The target is an OsmC/Ohr family protein from Vagococcus.

Target sequence: MREIKLVQGKEGIELPYETGNWVLLKEQGYSPVEMLVASVAACGAYVLQSILTKSHIAFEFSEVTASYTRSSEQKSQPLSSIEIVFELSVAKEHEQRVERLLALVNEYCPVIQSLSSDIVIKKQIRFK

Starting minibinder sequence: SNYFGLSREEMKEYLRLDFAALFDEDAEIIFRAFLKKHGISEEQKPKYFDAAADVMFEERSSQ

Structure prediction before any mutation:
């Protein structure tokens, strides 16, 4: 069984890392909610890259942007939506196919599949 | 709609195994056995993947 160890640091709870611990607190690093959103975006990006590789579509990723909303209907204000924008380039003749393939990302992303189905995961591609 | 000799169910299985192999070494062994069983070479994988993806798109549009 693999463990993830967190430690209490001076500025907050930290995720150990050899070049410096990640402080999981908003103003000192990324909050737990922000880390969840980042993990969703990263997993989505890796799955999309895998899909393009499997299809032999040459691509270049430049950036992944994720934004989110939280529900005010519950005291804990859980995530209600996450939107991921993938900025990438492919040959023009592949753009429409890549848009169709985007539909496979949610189903095959283990991080997205681990989330409550109440959280809406939106994805779009911005071709450069 | 060319499935290259696979049934629709076999195409859906192709997609499931191909993605599972991304995250799981045991699933990769099963996927390689599937490829061998059906005579699918490494060079053929992209066309089979695209056909399997199209099966999934067709099923989603029919719901």
């Amino acid at each position: 069984m693999r463990e993830i160890k967190l430690v209490q640091g001076k500025e907050g709870i930290e995720l150990p890392y050899e070049t410096g611990n990640w402080v999981l607190l908003k103003e000192q690093g990324y909050s737990p909610v922000e880390m969840l959103v980042a993990s969703v975006a990263a997993c989505g990006a890796y799955v999309l890259q895998s899909i393009l590789t499997k299809s032999h579509i040459a691509f270049e990723f430049s950036e992944v942007t994720a934004s989110y909303t939280r529900s005010s209907e519950q005291k804990s204000q859980p995530l209600s939506s996450i939107e991921i924008v993938f900025e990438l380039s492919v040959a023009k003749e592949h753009e429409q196919r890549v848009e169709r393939l985007l539909a496979l990302v949610n189903e095959y992303c283990p991080v997205i599949q681990s989330l409550s189905s109440d959280i809406v995961i939106k994805k779009q591609i911005r071709f450069k | 709609s060319n499935y290259f000799g696979l049934s629709r169910e076999e195409m859906k299985e192709y997609l499931r195994l191909d993605f599972a192999a991304l995250f799981d070494e045991d699933a990769e062994i099963i996927f390689r056995a599937f490829l061998k069983k059906h005579g699918i070479s490494e060079e053929q994988k992209p066309k089979y993947f695209d056909a399997a993806a199209d099966v999934m798109f067709e099923e989603r549009s029919s719901q």

None of these binders has been made or assayed, so every structure and every effect on binding is a computed prediction.

The first trial changes the binder's Arg60 to Lys, in helix 3, and predicted affinity stays about the same. Arginine forms a salt bridge with the target's Glu107 and a hydrogen bond to the backbone of its Ala103. Lysine keeps only the salt bridge, which suggests that the hydrogen bond adds little. The starting design remains the baseline, the best design so far, on which each trial is built and against which it is judged.

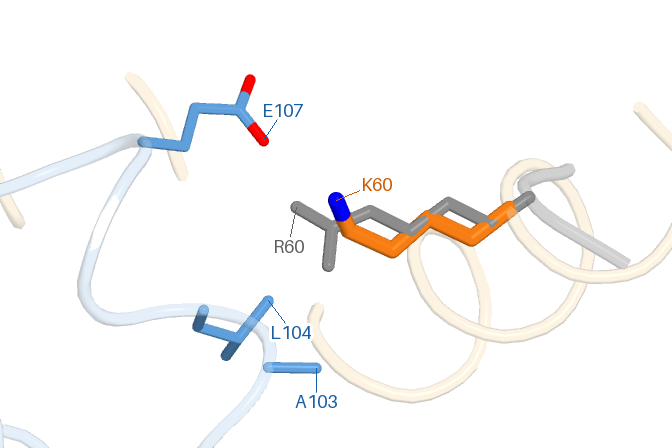
Arg60 to Lys, with the old side chain in gray, the new one in orange, and target residues Ala103, Leu104 and Glu107 in blue. Here and below, any dashes link polar atoms that lie close in one sampled model; a bond that most other predictions lack is treated as absent in the text.

The second trial pairs Ala53 to Gln with Phe57 to Ser, both in helix 3. This variant is predicted to bind more weakly. In the baseline, Phe57 lies against the target's Arg100, Leu101 and Leu104, while Ala53 just grazes its Arg97, Leu101 and Leu104. The variant cannot be placed reliably on the target, so its contacts are unknown. Lost hydrophobic cover at 57 and crowding at 53 are both plausible causes. Neither replacement is kept.

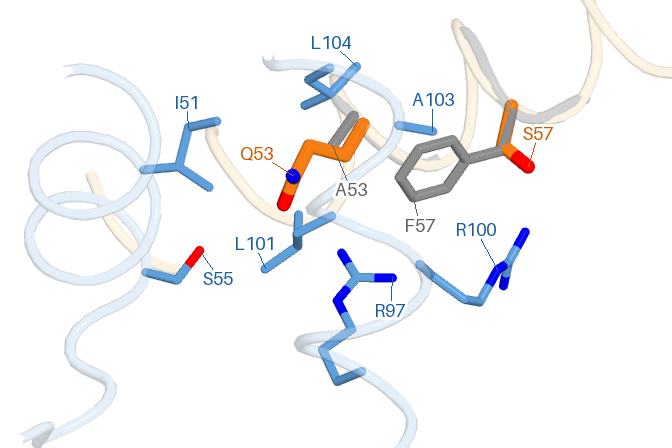
Ala53 to Gln and Phe57 to Ser, laid onto the baseline pose near target residues Arg97, Arg100, Leu101 and Leu104.

With Asp50 to Asn, also in helix 3, predicted affinity rises. Aspartate hydrogen-bonds to the target's Ser55 and meets its Arg97 through a salt bridge and a backbone hydrogen bond. Asparagine trades the salt bridge for a hydrogen bond, keeps the other bonds, and also settles against Ser55 and bonds to its backbone. An amide can donate hydrogen bonds as well as accept them, which may matter more here than charge. The Asn50 design becomes the baseline.

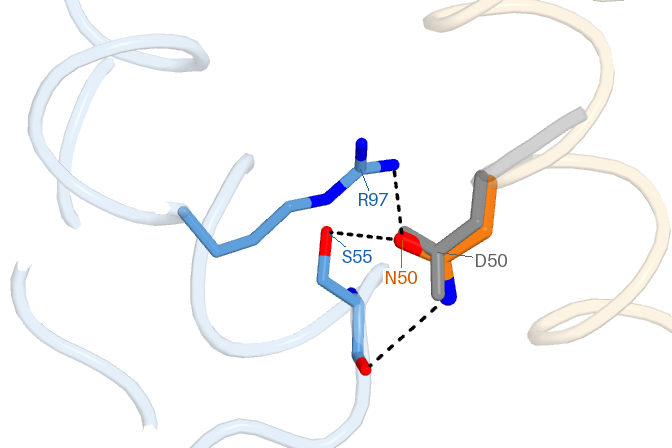
Asp50 to Asn, with target residues Ser55 and Arg97.

Next door, changing Phe49 to Thr gives a binder predicted to bind far worse. The phenyl ring spans the target's Ile51, Lys54 and Ser55, whereas threonine reaches only Lys54. The binder's Phe19 and Leu22 gain contact with target Val47, but this apparently cannot make up for losing a broad nonpolar surface. Phe49 stays.

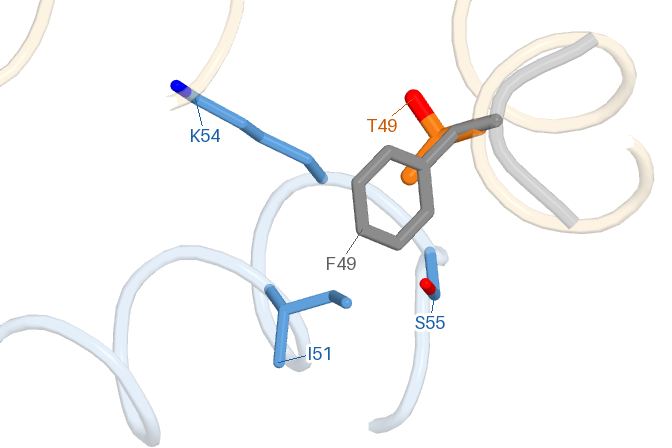
Phe49 to Thr, beside the target's Ile51, Lys54 and Ser55.

The fifth trial moves to helix 1 with Phe19 to Ala, and the design is less likely to bind, by the model. Phenylalanine touches the target's Ile51 and Tyr108, and alanine retains only Tyr108. Although the binder's Asp18 now contacts and hydrogen-bonds to that tyrosine, leaving the hydrophobic Ile51 less covered probably costs more. The baseline keeps Phe19.

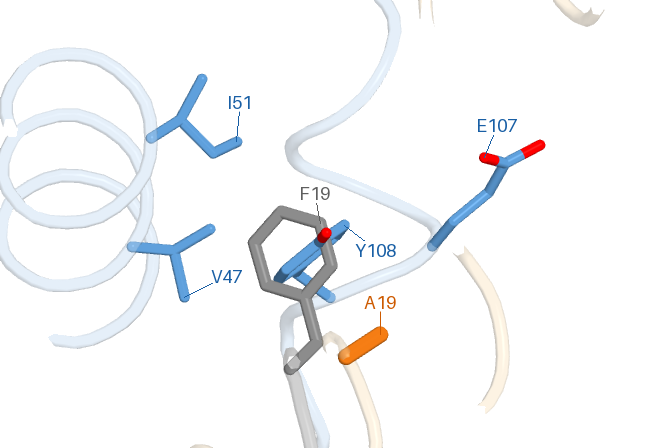
Phe19 to Ala, among target residues Val47, Ile51, Glu107 and Tyr108.

One turn along helix 1, Phe23 to Ile leaves predicted binding essentially unchanged. The ring rests on the target's Pro110, while isoleucine makes no lasting contact with the target. A contact can appear in a structure yet contribute little, and this seems to be such a case. The replacement is not carried forward.

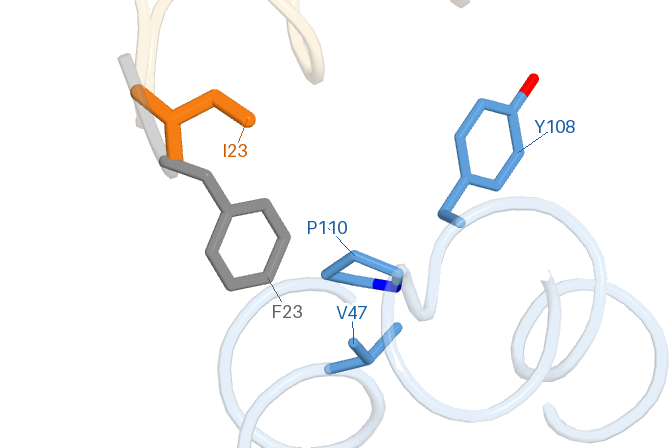
Phe23 to Ile, with the target's Val47, Tyr108 and Pro110.

The seventh trial changes Asp18 to Asn in helix 1, and predicted affinity falls. Aspartate lies against the target's Lys54 and forms a salt bridge with it. Asparagine stays in contact but offers a neutral hydrogen bond instead. Since the side chains are nearly the same size, the lost charge is the likely cause, and Asp18 is retained. The same exchange helped at binder position 50, so its value depends on the surroundings.

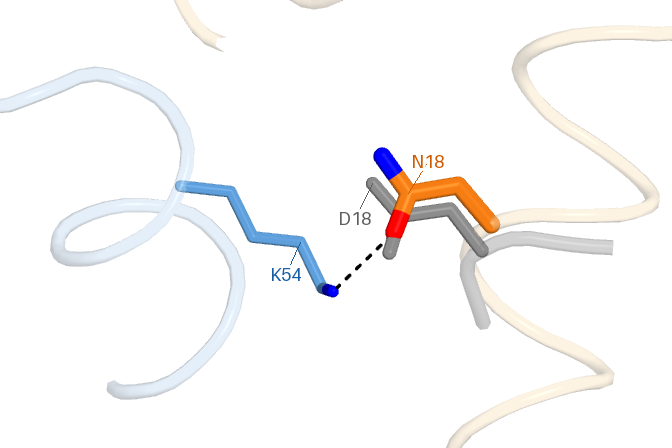
Asp18 to Asn, next to target Lys54.

At the same position, Asp18 to Glu yields a design predicted to bind worse. Glutamate still touches the target's Lys54, but the salt bridge disappears even though the charge is preserved. Its extra methylene group presumably puts the carboxylate out of position. The baseline is unchanged.

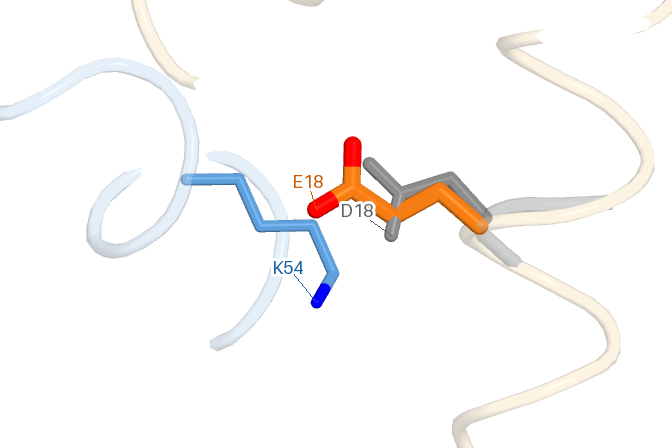
Asp18 to Glu, next to target Lys54.

The ninth trial, Phe19 to Tyr, produces a binder predicted to bind more weakly. Either ring sits against the target's Ile51 and Tyr108, so the contacts do not explain the difference. One possibility is the cost of drawing a hydroxyl group out of water into a largely nonpolar site. Phenylalanine is kept.

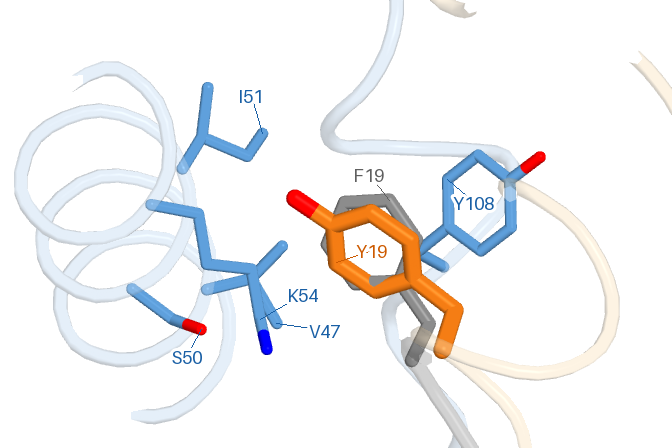
Phe19 to Tyr, with target residues including Ile51, Lys54 and Tyr108.

The tenth trial combines Met56 to Lys with Phe57 to Leu in helix 3, and the design is predicted to bind more tightly. Methionine only brushes the target's Leu104, Glu107 and Tyr108, whereas lysine forms a salt bridge with Glu107, which loses its bridge to the binder's Arg60. Leucine at 57 keeps contact with target Arg100 and Leu104 but gives up Leu101. The gain could come from a better placed positive charge, a better fitting hydrophobic residue, or both. The replacements enter the baseline together.

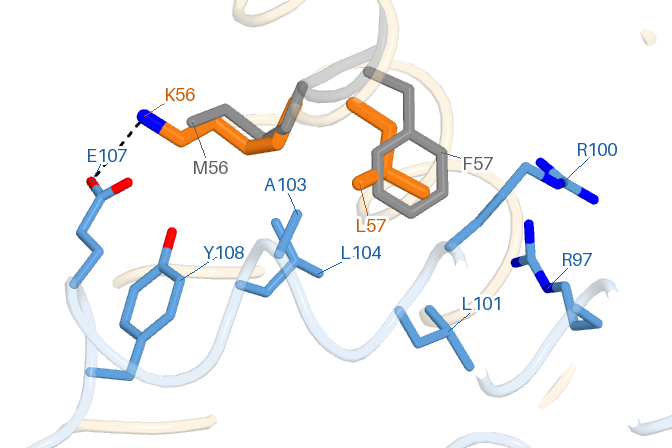
Met56 to Lys and Phe57 to Leu, facing the target's Arg100, Leu101, Leu104, Glu107 and Tyr108.

Changing those residues again, Lys56 to Thr and Leu57 to Gln, makes predicted affinity fall sharply. Threonine has no salt bridge to target Glu107 and only skims Leu104 and Tyr108, although the binder's Arg60 resumes its pairing with Glu107. Glutamine still touches target Leu104, but exchanges packing against Arg100 for a hydrogen bond to its backbone. Both the missing charge and a polar amide on a hydrophobic patch may contribute. Lys56 and Leu57 stay.

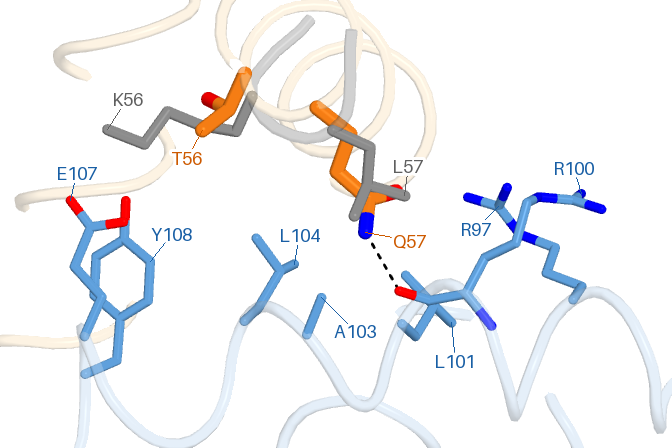
Lys56 to Thr and Leu57 to Gln, facing the target's Arg100, Leu104, Glu107 and Tyr108.

The twelfth trial joins Leu15 to Ala, in helix 1, with Ala53 to Phe, in helix 3. By the model, this variant is much less likely to bind. Leucine rests against the target's Tyr108, which alanine hardly reaches. The new ring at 53 contacts target Ile51, Leu101, Leu104 and Tyr108, and the binder's Phe19 picks up target Val47 and Ser50. Added contacts need not mean a better fit: the bulky ring may shift the binder, the loss of Leu15 may be costly, or both. The pair is discarded.

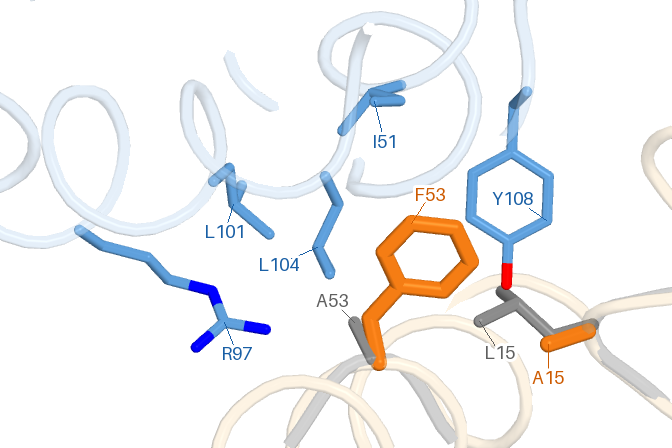
Leu15 to Ala and Ala53 to Phe, with target residues Ile51, Arg97, Leu101, Leu104 and Tyr108.

Near the end of helix 3, Ser61 to Glu gives a design predicted to bind better. Serine has no stable partner on the target, while the longer, negatively charged glutamate forms a salt bridge with target Arg100. The benefit probably comes from adding a charge pair at the rim of the interface without sacrificing another contact. Glu61 joins the baseline.

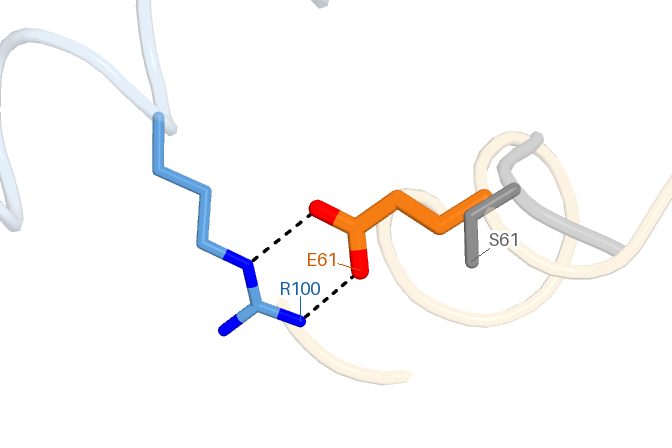
Ser61 to Glu, with target Arg100.

In the fourteenth trial, Asp18 to Tyr, predicted affinity falls steeply. Tyrosine lies against the target's Lys54 and hydrogen-bonds to its Ser50, but cannot supply the salt bridge that aspartate makes. Elsewhere, binder Phe49 loses contact with target Ser55, and binder Arg60 regains its bridge to target Glu107. The large ring may thus disturb the wider fit as well as remove a useful charge. Asp18 remains.

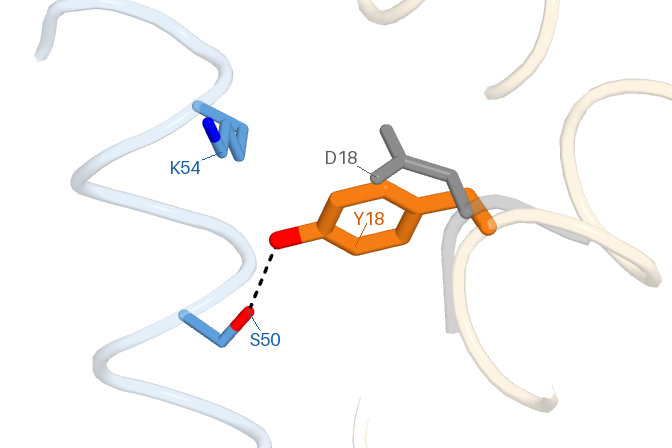
Asp18 to Tyr, beside the target's Ser50 and Lys54.

The fifteenth trial changes Ala53 to Glu, and the binder is predicted to bind far more weakly. Where alanine makes only glancing contact, glutamate forms a salt bridge with target Arg97, hydrogen-bonds to Ser55 and lies against Leu101 and Leu104. Binder Leu57 also gains target Leu101. However, the binder's Asn50 loses its hydrogen bonds to Ser55, and Phe49 loses contact with that serine too. Glutamate appears to displace interactions worth more than its own. Ala53 is kept, and a need for a small residue here would also fit the paired trials containing glutamine and phenylalanine.

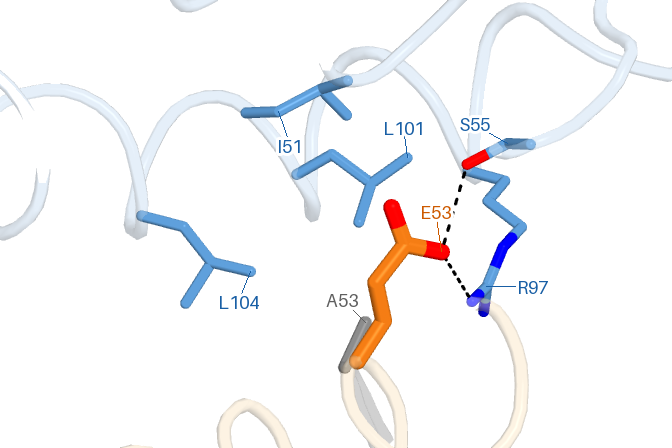
Ala53 to Glu, among target residues Ile51, Ser55, Arg97, Leu101 and Leu104.

Phe19 to Tyr is then tried on the current baseline, and the result is predicted to bind worse. This time tyrosine hydrogen-bonds to the target's Ser50 and the backbone of Ile51, and rests against Lys54 and Tyr108. It gives up phenylalanine's packing against Ile51, and binder Lys56 loses a contact it has in this baseline with target Leu104. Tyrosine fares poorly with or without hydrogen bonds, which suggests that the site prefers a purely nonpolar ring. Phe19 stays.

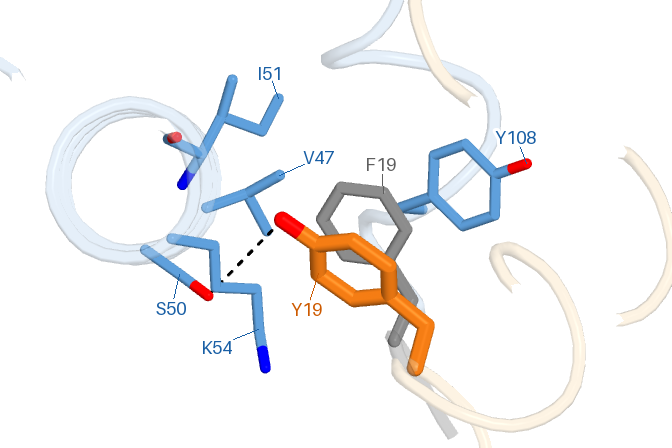
Phe19 to Tyr, with the target's Val47, Ser50, Ile51, Lys54 and Tyr108.

With Pro46 to Glu, early in helix 3, the model makes binding much less likely. Proline sits against His56 in a target loop, and glutamate keeps that contact and adds a hydrogen bond. Farther away, the binder loses the packing of Leu15 on target Tyr108, a hydrogen bond from Asn50 to target Ser55, and the salt bridge from Asp54 to target Arg100. Its Leu22 and Phe23 gain the target's Val47 and Tyr46, respectively. Such scattered changes suggest that the rigid proline helps set how the whole binder sits. Pro46 is retained.

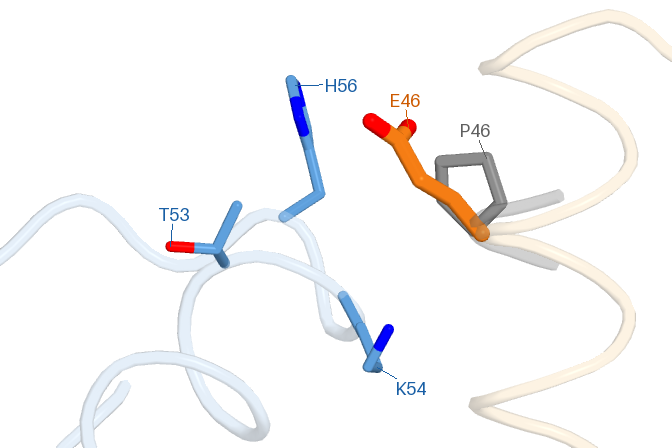
Pro46 to Glu, near target residues Thr53, Lys54 and His56.

The eighteenth trial repeats Phe23 to Ile on the current baseline, and predicted affinity holds about level. Contact with target Pro110 is again lost, and binder Lys56 comes away from target Leu104. Neither contact seems to matter much, but with no clear gain the baseline keeps Phe23.

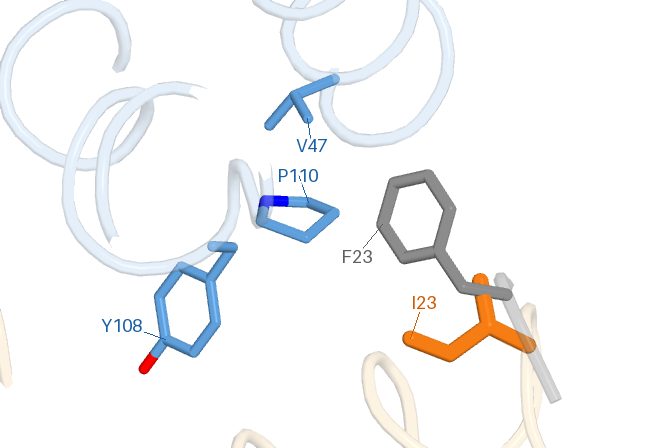
Phe23 to Ile, near target residues Val47, Tyr108 and Pro110.

The nineteenth trial revisits Asp18 to Glu, and the variant is predicted to bind more weakly. As before, glutamate touches the target's Lys54 without forming aspartate's salt bridge. The same result in a different background supports the inference that length matters here along with charge. Asp18 stays.

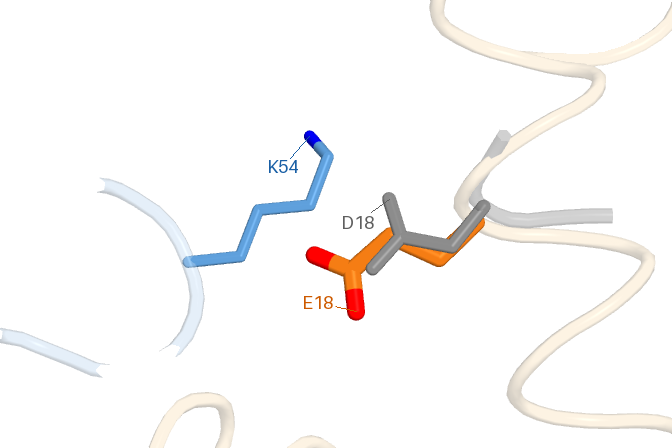
Asp18 to Glu, with the target's Lys54.

The best design overall carries Asp50 to Asn, Met56 to Lys, Phe57 to Leu and Ser61 to Glu. It is predicted to bind far better than the starting design, and its interface is modelled with confidence.

Final sequence: SNYFGLSREEMKEYLRLDFAALFDEDAEIIFRAFLKKHGISEEQKPKYFNAAADVKLEERESQ

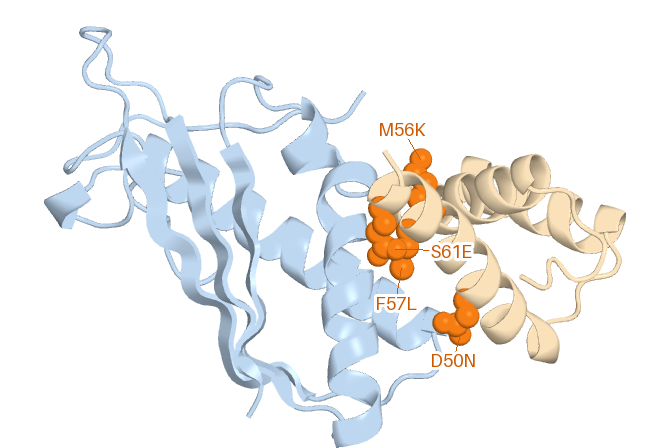
The final complex, with the target in pale blue, the binder in pale orange, and side chains that differ from the start as orange spheres.

For this target, the predictions favor a hydrophobic center bordered by well placed polar groups. The binder's Phe19 and Phe49 supply large nonpolar rings around target Ile51, with Phe19 also reaching Tyr108. Leu15 against target Tyr108 and a hydrophobic residue at 57 against target Leu104 appear to extend that center, though the evidence for both comes from paired replacements. Alanine is favored at binder position 53 and proline at 46.

Around this center, the favored polar residues are a short acid at 18 for target Lys54, asparagine at 50 for target Ser55 and Arg97, and glutamate at 61 for target Arg100. Binder Asp54 pairs with both of those arginines and Lys56 with target Glu107, although neither contribution is isolated. Position 23 tolerates isoleucine, and position 60 lysine. The predictions argue against shrinking the rings at 19 and 49, adding a hydroxyl at 19, lengthening or neutralizing Asp18, and enlarging Ala53 or exchanging Pro46 for glutamate, even when the new side chain makes attractive contacts of its own.